# Reading a nanobody interface with rubrerythrin

The target is rubrerythrin from Peptoniphilaceae: MTQRVDGEAILHLLAQNEQEVAKVYRHIAEDAKMGDIYFENMAKDEDNHHKAYMKLAEQAKADGGWVVDADEYDFFRLRLERSLLAKPEELLEKAKKIRDKMEMFELAERIERETVEIVRELQDIIPRFAPEELKIIEREEKAHLKKVTERIRDNMLNVRGM

The starting binder is a nanobody, numbered sequentially rather than by an antibody scheme: DVQLVESGGGLVQAGGSLRLSCAASGFTFSKGTMYWGRQAPGKGREWVSGIRRKRGRDQYASSVKGRFTISRDNAKNTLYLQMNNLKPEDTALYYCAKAKTPEVNEYYWGQGTQVTVSS

This is the structural model for those sequences.
Amino acid sequence: MTQRVDGEAILHLLAQNEQEVAKVYRHIAEDAKMGDIYFENMAKDEDNHHKAYMKLAEQAKADGGWVVDADEYDFFRLRLERSLLAKPEELLEKAKKIRDKMEMFELAERIERETVEIVRELQDIIPRFAPEELKIIEREEKAHLKKVTERIRDNMLNVRGM
Amino acid sequence: DVQLVESGGGLVQAGGSLRLSCAASGFTFSKGTMYWGRQAPGKGREWVSGIRRKRGRDQYASSVKGRFTISRDNAKNTLYLQMNNLKPEDTALYYCAKAKTPEVNEYYWGQGTQVTVSS
Repeated sequence: MTQRVDGEAILHLLAQNEQEVAKVYRHIAEDAKMGDIYFENMAKDEDNHHKAYMKLAEQAKADGGWVVDADEYDFFRLRLERSLLAKPEELLEKAKKIRDKMEMFELAERIERETVEIVRELQDIIPRFAPEELKIIEREEKAHLKKVTERIRDNMLNVRGM
Repeated sequence: DVQLVESGGGLVQAGGSLRLSCAASGFTFSKGTMYWGRQAPGKGREWVSGIRRKRGRDQYASSVKGRFTISRDNAKNTLYLQMNNLKPEDTALYYCAKAKTPEVNEYYWGQGTQVTVSS
């Protein structure tokens, strides 16, 4: 069975997520105790992803939404609803309450991992919508995930080398 | 009538393993996306894992990824959840689910099978 999905709304949610994630990463980059040189660069990438999703949302609106397989959309929606991406407005507040560096890196890891999973699954339900643009975003988020995972490992092994 | 019957629960020590089964009938199993959920005492229902009808790309809650594996056997109309390295926090009633009307969040649920993980 198929259903019509408001693609503009979904892409605006993802754009809002990128904007809030950029704020989180700048918060991390500016913290004297937790500062890490890579988070400003990642924040800049998220700004670009925000702009990309806003442009794609205009395209989805112009297309009149998406017609998708209902089971595939249910699969995607349940993942999204249980992710940090469902409530982007809560991300910065959550980050500001964290004082421990490892806990902050674990939040960043969860953000990146869930973002990669959501973008990957979005492509599964809309394989013909902006496939090159979404693949690029996925690739960049995978690179972010790898970097954060490396920072977690390094922090566990050498606190002073942070 | 759609029926989902879970089995394989029990009492297990932390670090142990269990394999849950869900026998399905009343629909074309091979065409259904299937899920596992759980409900711990005093908490709401939590999504655990999902498996697609066509592809092998499975979904897992972050709390179970790497420890649990969802699978299906379409010849037997059976959904499975292999649970390894169990923790006390995994204690819950586990049930399988199939979408009835996804647009309004309507699902068929089984009765559930209890998993209890002791320290």

Nothing here is measured in an assay; all structures and effects on binding are a model's predictions.

## Contacts in CDR2 and CDR3

Does R57E, in CDR2, reduce the binder's affinity for the target?

Prediction: Yes, computed affinity falls far below that of the reference, meaning the best design so far, here the starting binder. The binder's Arg57 forms a salt bridge with the target's Asp124 and rests against the target's like-charged Arg120. The mutant has no reliable pose, but glutamate would plausibly turn the attraction to Asp124 into repulsion.

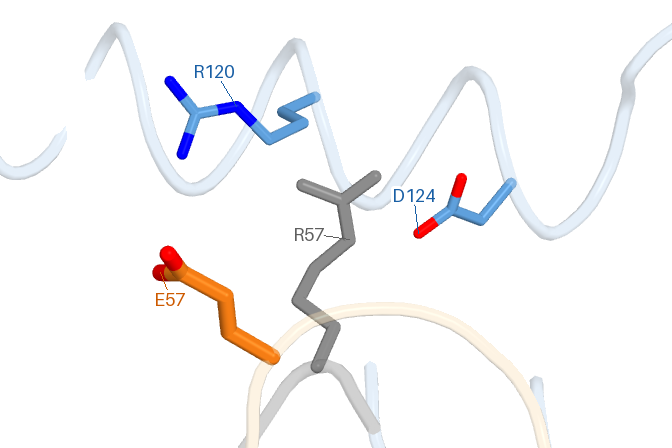
R57E beside the target's Arg120 and Asp124, with the old side chain gray, the new one orange and target residues blue. Dashes in these pictures mark polar contacts in a single prediction; the text follows the consensus of the predictions, so the two can differ.

Does binding survive Y107N, in CDR3, intact?

Prediction: No, it is expected to weaken greatly. The binder's Tyr107 hydrogen-bonds to the target's Asp74 and Arg77 and lies against that aspartate. Asparagine is probably too short to do the same, although the mutant's placement is too uncertain to show this.

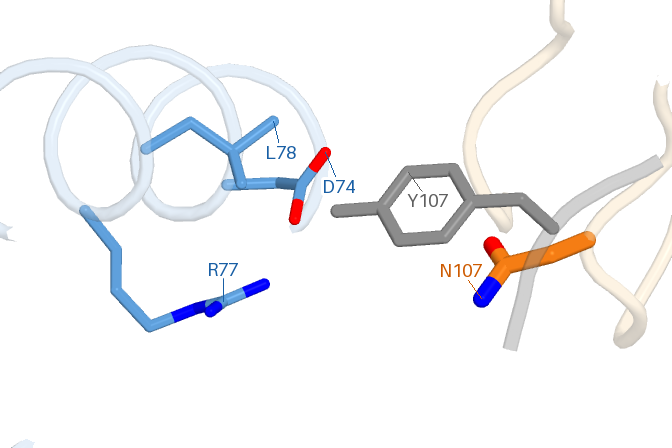
Y107N overlaid on the reference pose, with the target's Asp74, Arg77 and Leu78.

Suppose P102N were introduced into CDR3. What would happen to binding?

Prediction: It would probably weaken. The binder's Pro102 sits against the target's Asp74, while the asparagine mutant finds no convincing pose. Proline restricts the backbone, so replacing it may loosen a loop shape that suits the target.

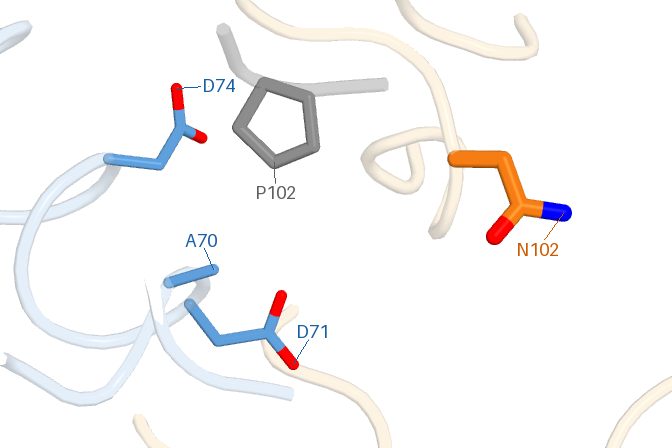
P102N superimposed on the reference pose, near the target's Ala70, Asp71 and Asp74.

Does R53Y, in CDR2, lower the binder's affinity?

Prediction: Yes, modelled affinity drops sharply. The binder's Arg53 makes a salt bridge with the target's Asp69, which neutral tyrosine cannot replace. That loss is a possible cause, though the mutant cannot be placed with confidence. The starting binder remains the reference.

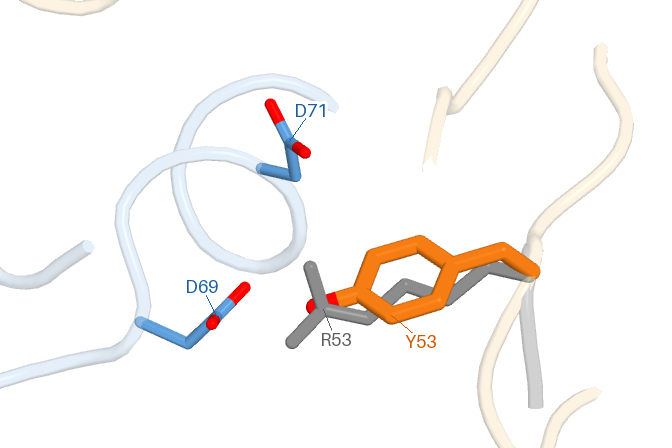
R53Y with the target's Asp69 and Asp71.

## CDR3 and the target helix around Arg77

Does binding come through N105R intact?

Prediction: Yes, and it is predicted to improve. The binder's Asn105 hydrogen-bonds to the target's Arg77. Arginine instead lies along Arg77 and reaches the target's Glu81, forming a salt bridge that apparently outweighs the nearby like charge. Elsewhere, binder Pro102 gains contact with target Ala70, and binder Tyr35 loses its hydrogen bond to target Asp74. This mutant becomes the reference.

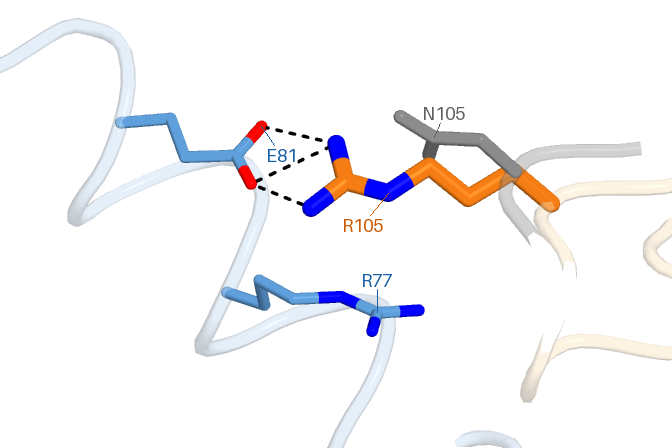
N105R beside the target's Arg77 and Glu81.

Suppose P102N were made with the binder's Arg105 in place. How would binding respond?

Prediction: It would likely weaken a great deal. The binder's Pro102 now touches the target's Met1, Ala70 and Asp74, and its backbone hydrogen-bonds to the target's Arg77. Asparagine again yields no dependable pose, suggesting that the new salt bridge cannot make up for losing the proline.

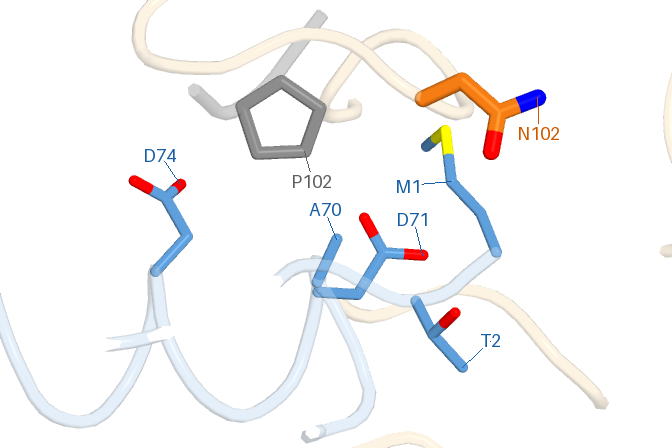
P102N laid onto the reference pose, with the target's Met1, Thr2, Ala70, Asp71 and Asp74.

Does R105Y reduce affinity for the target?

Prediction: Yes, by a wide computed margin. Tyrosine is large enough to offer packing against the target's Arg77, but it lacks the charge that pairs the binder's Arg105 with the target's Glu81. Its own contacts are unresolved, yet bulk alone seems insufficient here.

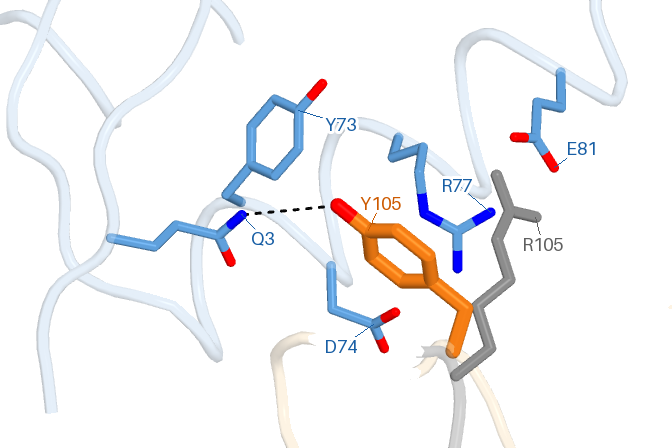
R105Y among the target's Gln3, Tyr73, Asp74, Arg77 and Glu81.

Does binding survive R105L intact?

Prediction: No, modelled binding is much weaker, and no trustworthy pose emerges. Leucine resembles the hydrocarbon stem of the binder's Arg105 but has neither its reach nor its charged tip. This again points to the salt bridge with the target's Glu81, and arginine stays.

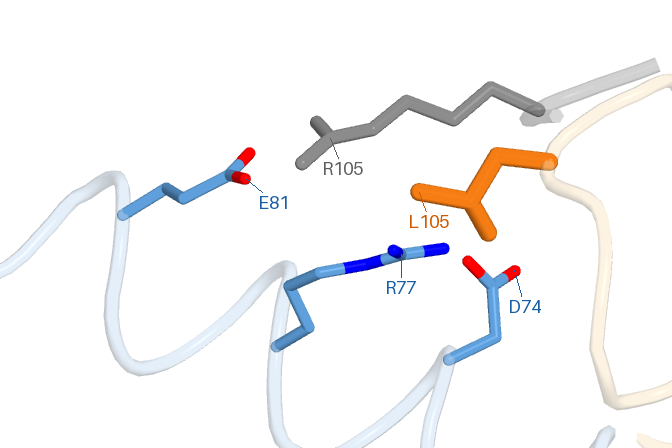
R105L overlaid on the reference pose, near the target's Asp74, Arg77 and Glu81.

## The target's N terminus and acidic surfaces

Suppose G32R were introduced into CDR1. What would happen to binding?

Prediction: It would likely improve. The binder's Gly32 has no lasting contact with the target, whereas arginine leans on the target's Asp71 and forms a salt bridge with it. Binder Thr33 also gains packing and a backbone hydrogen bond with Asp71, and binder Tyr35 recovers its bond to target Asp74. Engaging this additional acid probably explains the gain, and G32R joins N105R in the reference.

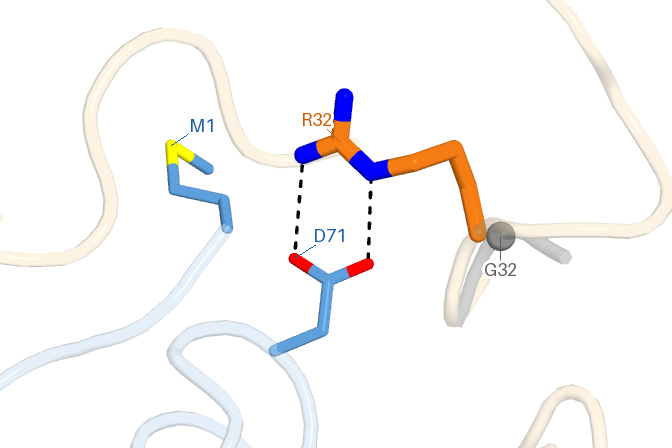
G32R with the target's Met1 and Asp71.

Does E103H, in CDR3, cost the binder affinity?

Prediction: Yes, predicted affinity declines. Like the binder's Glu103, histidine touches the target's Gln3, and it adds a hydrogen bond there. Binder Arg57 also gains a bond to the backbone of target Arg120. However, the binder loses Tyr35's bond to the backbone of target Phe75, Arg105's packing against target Arg77 and Tyr107's against target Asp74. These losses may outweigh the gains.

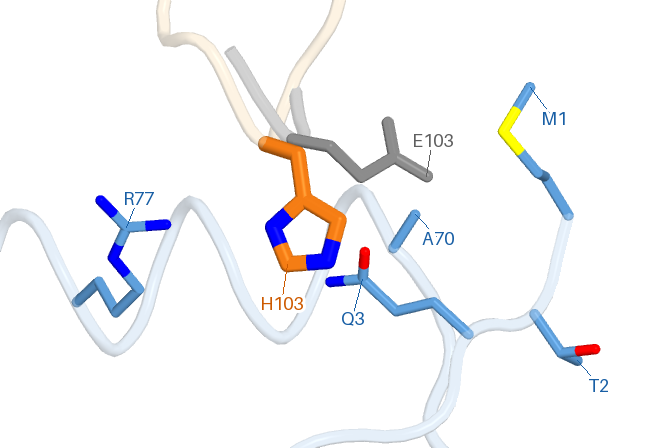
E103H near the target's Met1, Thr2, Gln3, Ala70 and Arg77.

Does binding withstand R52L, in CDR2?

Prediction: No, it weakens in the model. The binder's Arg52 contacts the target's Phe75 and forms salt bridges with the target's Glu72 and Asp124. Leucine still touches Glu72 and Phe75 but makes neither bridge, which suggests that this site rewards charge as well as packing.

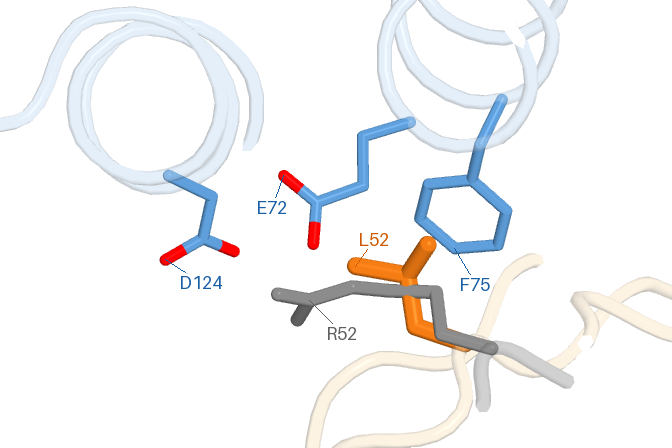
R52L beside the target's Glu72, Phe75 and Asp124.

Suppose the binder carried P102Q in CDR3. How would its binding change?

Prediction: It would probably weaken. Glutamine keeps no consistent contact, giving up those of the binder's Pro102 with the target's Met1, Ala70, Asp74 and Arg77. Neighbouring binder Glu103 also loses touch with target Gln3. As with asparagine, the loop may miss proline's compact, rigid ring.

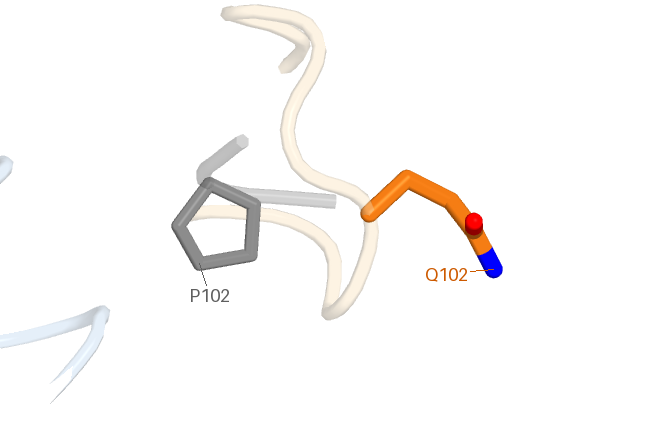
P102Q with the reference binder laid onto the mutant's pose and no target residue near enough to draw.

Does E103L reduce the binder's affinity?

Prediction: Yes, it is expected to. Leucine retains contact with the target's Gln3 and adds the target's Ala70 and Tyr73. Binder Pro102 reaches target Asp71, and binder Arg105 shifts its packing from target Arg77 to Leu78. Meanwhile, binder Tyr35 loses its hydrogen bonds to target Asp74 and Phe75. Both replacements for the binder's Glu103 may disturb the wider fit, but the local contacts do not explain glutamate's advantage.

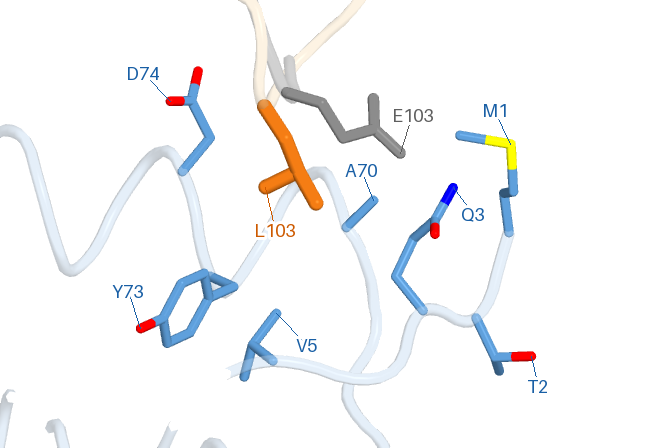
E103L among target residues including Gln3, Ala70, Tyr73 and Asp74.

Does binding stay intact when R105N restores the starting residue?

Prediction: No, computed binding weakens severely. Asparagine regains its hydrogen bond to the target's Arg77 but forfeits the salt bridge to the target's Glu81. Binder Pro102 loses contact with target Asp74, and binder Lys65 is no longer near the like-charged target Arg113. Arginine outranks asparagine, tyrosine and leucine here, consistent with a need for a long, positive side chain. The reference keeps G32R and N105R.

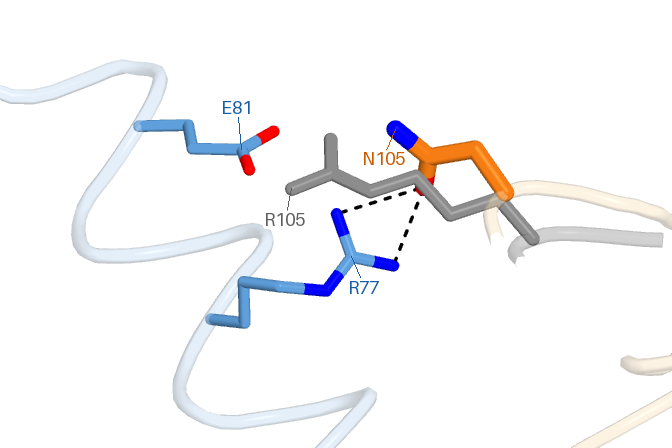
R105N with the target's Arg77 and Glu81.

## The target helices bearing Phe75 and Arg120

Suppose R57F were introduced into CDR2. What would happen to binding?

Prediction: It would likely strengthen. The binder's Arg57 pairs with target Asp124 but sits close to the positive target Arg120. Phenylalanine lies against the target's Arg120, Glu121 and Asp124, and its backbone hydrogen-bonds to target Arg79. Binder Lys54 now forms a salt bridge with Asp124, and binder Arg105 adds one with target Asp74.

In exchange, binder Arg32 loses its packing against target Asp71, and binder Tyr35 loses both hydrogen bonds. A neutral ring may suit this patch of mixed charges, where arginine and glutamate each face a repelling neighbour. R57F is carried into the reference.

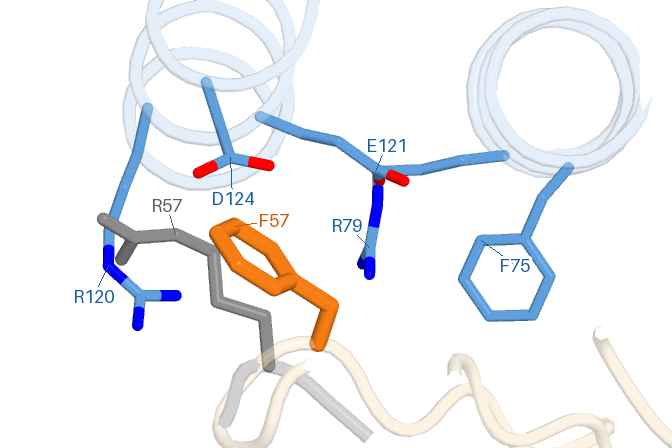
R57F among the target's Phe75, Arg79, Arg120, Glu121 and Asp124.

Does Q59Y, in CDR2, lower affinity for the target?

Prediction: No, predicted affinity stays about the same. The binder's Gln59 touches the target's Phe75 and Arg79 and hydrogen-bonds to the Phe75 backbone. Tyrosine trades that bond for added contact with the target's Leu78 and Arg82.

Binder Tyr35 regains both hydrogen bonds, and binder Thr33 swaps packing for another hydrogen bond at target Asp71. However, binder Trp47 parts from target Arg82, and binder Arg105 loses its bridge to target Asp74. The changes appear to cancel, and the reference keeps glutamine.

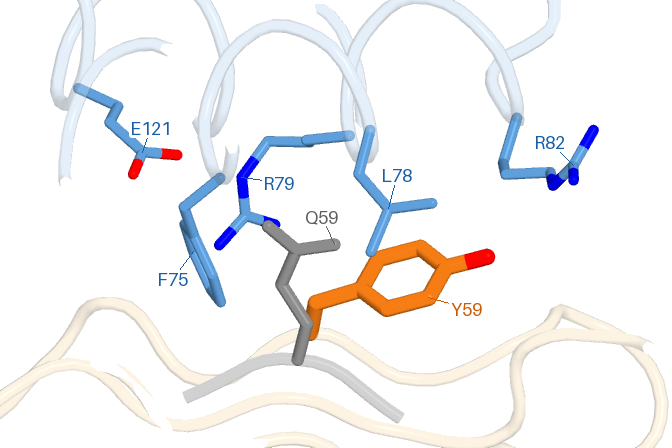
Q59Y beside the target's Phe75, Leu78, Arg79, Arg82 and Glu121.

Does binding survive Y35I, in CDR1, intact?

Prediction: No, it is predicted to be far weaker. The binder's Tyr35 rests against the target's Phe75 and Leu78, while the isoleucine mutant has no credible placement. Since the tyrosine makes no hydrogen bond to the target in this reference, its value probably lies in a ring that shorter, branched isoleucine cannot mimic.

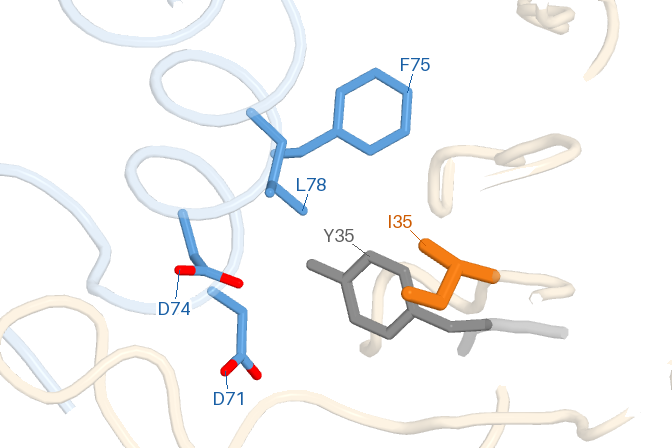
Y35I near the target's Asp71, Asp74, Phe75 and Leu78.

## The whole interface

The best design combines G32R, R57F and N105R. It has a confidently modelled interface and is predicted to bind far better than the starting nanobody.

Its sequence is: DVQLVESGGGLVQAGGSLRLSCAASGFTFSKRTMYWGRQAPGKGREWVSGIRRKRGFDQYASSVKGRFTISRDNAKNTLYLQMNNLKPEDTALYYCAKAKTPEVREYYWGQGTQVTVSS

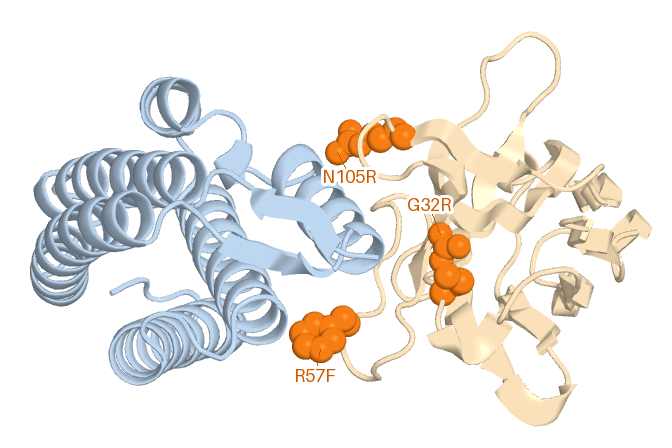
The final complex, with the target pale blue, the binder pale orange and the side chains changed by G32R, R57F and N105R as orange spheres.

The predictions favor long, positive side chains facing the acids on this target's helices. Binder Arg32 pairs with target Asp71, binder Arg52 with target Glu72, Glu121 and Asp124, and binder Arg105 with target Asp74 and Glu81. Arginine is also preferred to tyrosine at binder position 53, although its initial salt bridge is absent from the final model.

Aromatic rings are favored at binder Tyr35, against target Phe75 and Leu78, and at binder Phe57, across the mixed charges around target Arg120. Binder Tyr107 supplies a hydrogen bond to target Asp74. Among the residues tried, the binder does best with proline at 102 and glutamate at 103, while position 59 accepts either glutamine or tyrosine.

On the binder, the predictions argue against an acid at 57, neutral replacements for the arginines at 52, 53 and 105, smaller side chains at 35 and 107, and flexible amides at 102. They also caution against judging a mutation by its own new contacts, since a local gain can come with losses elsewhere in the interface.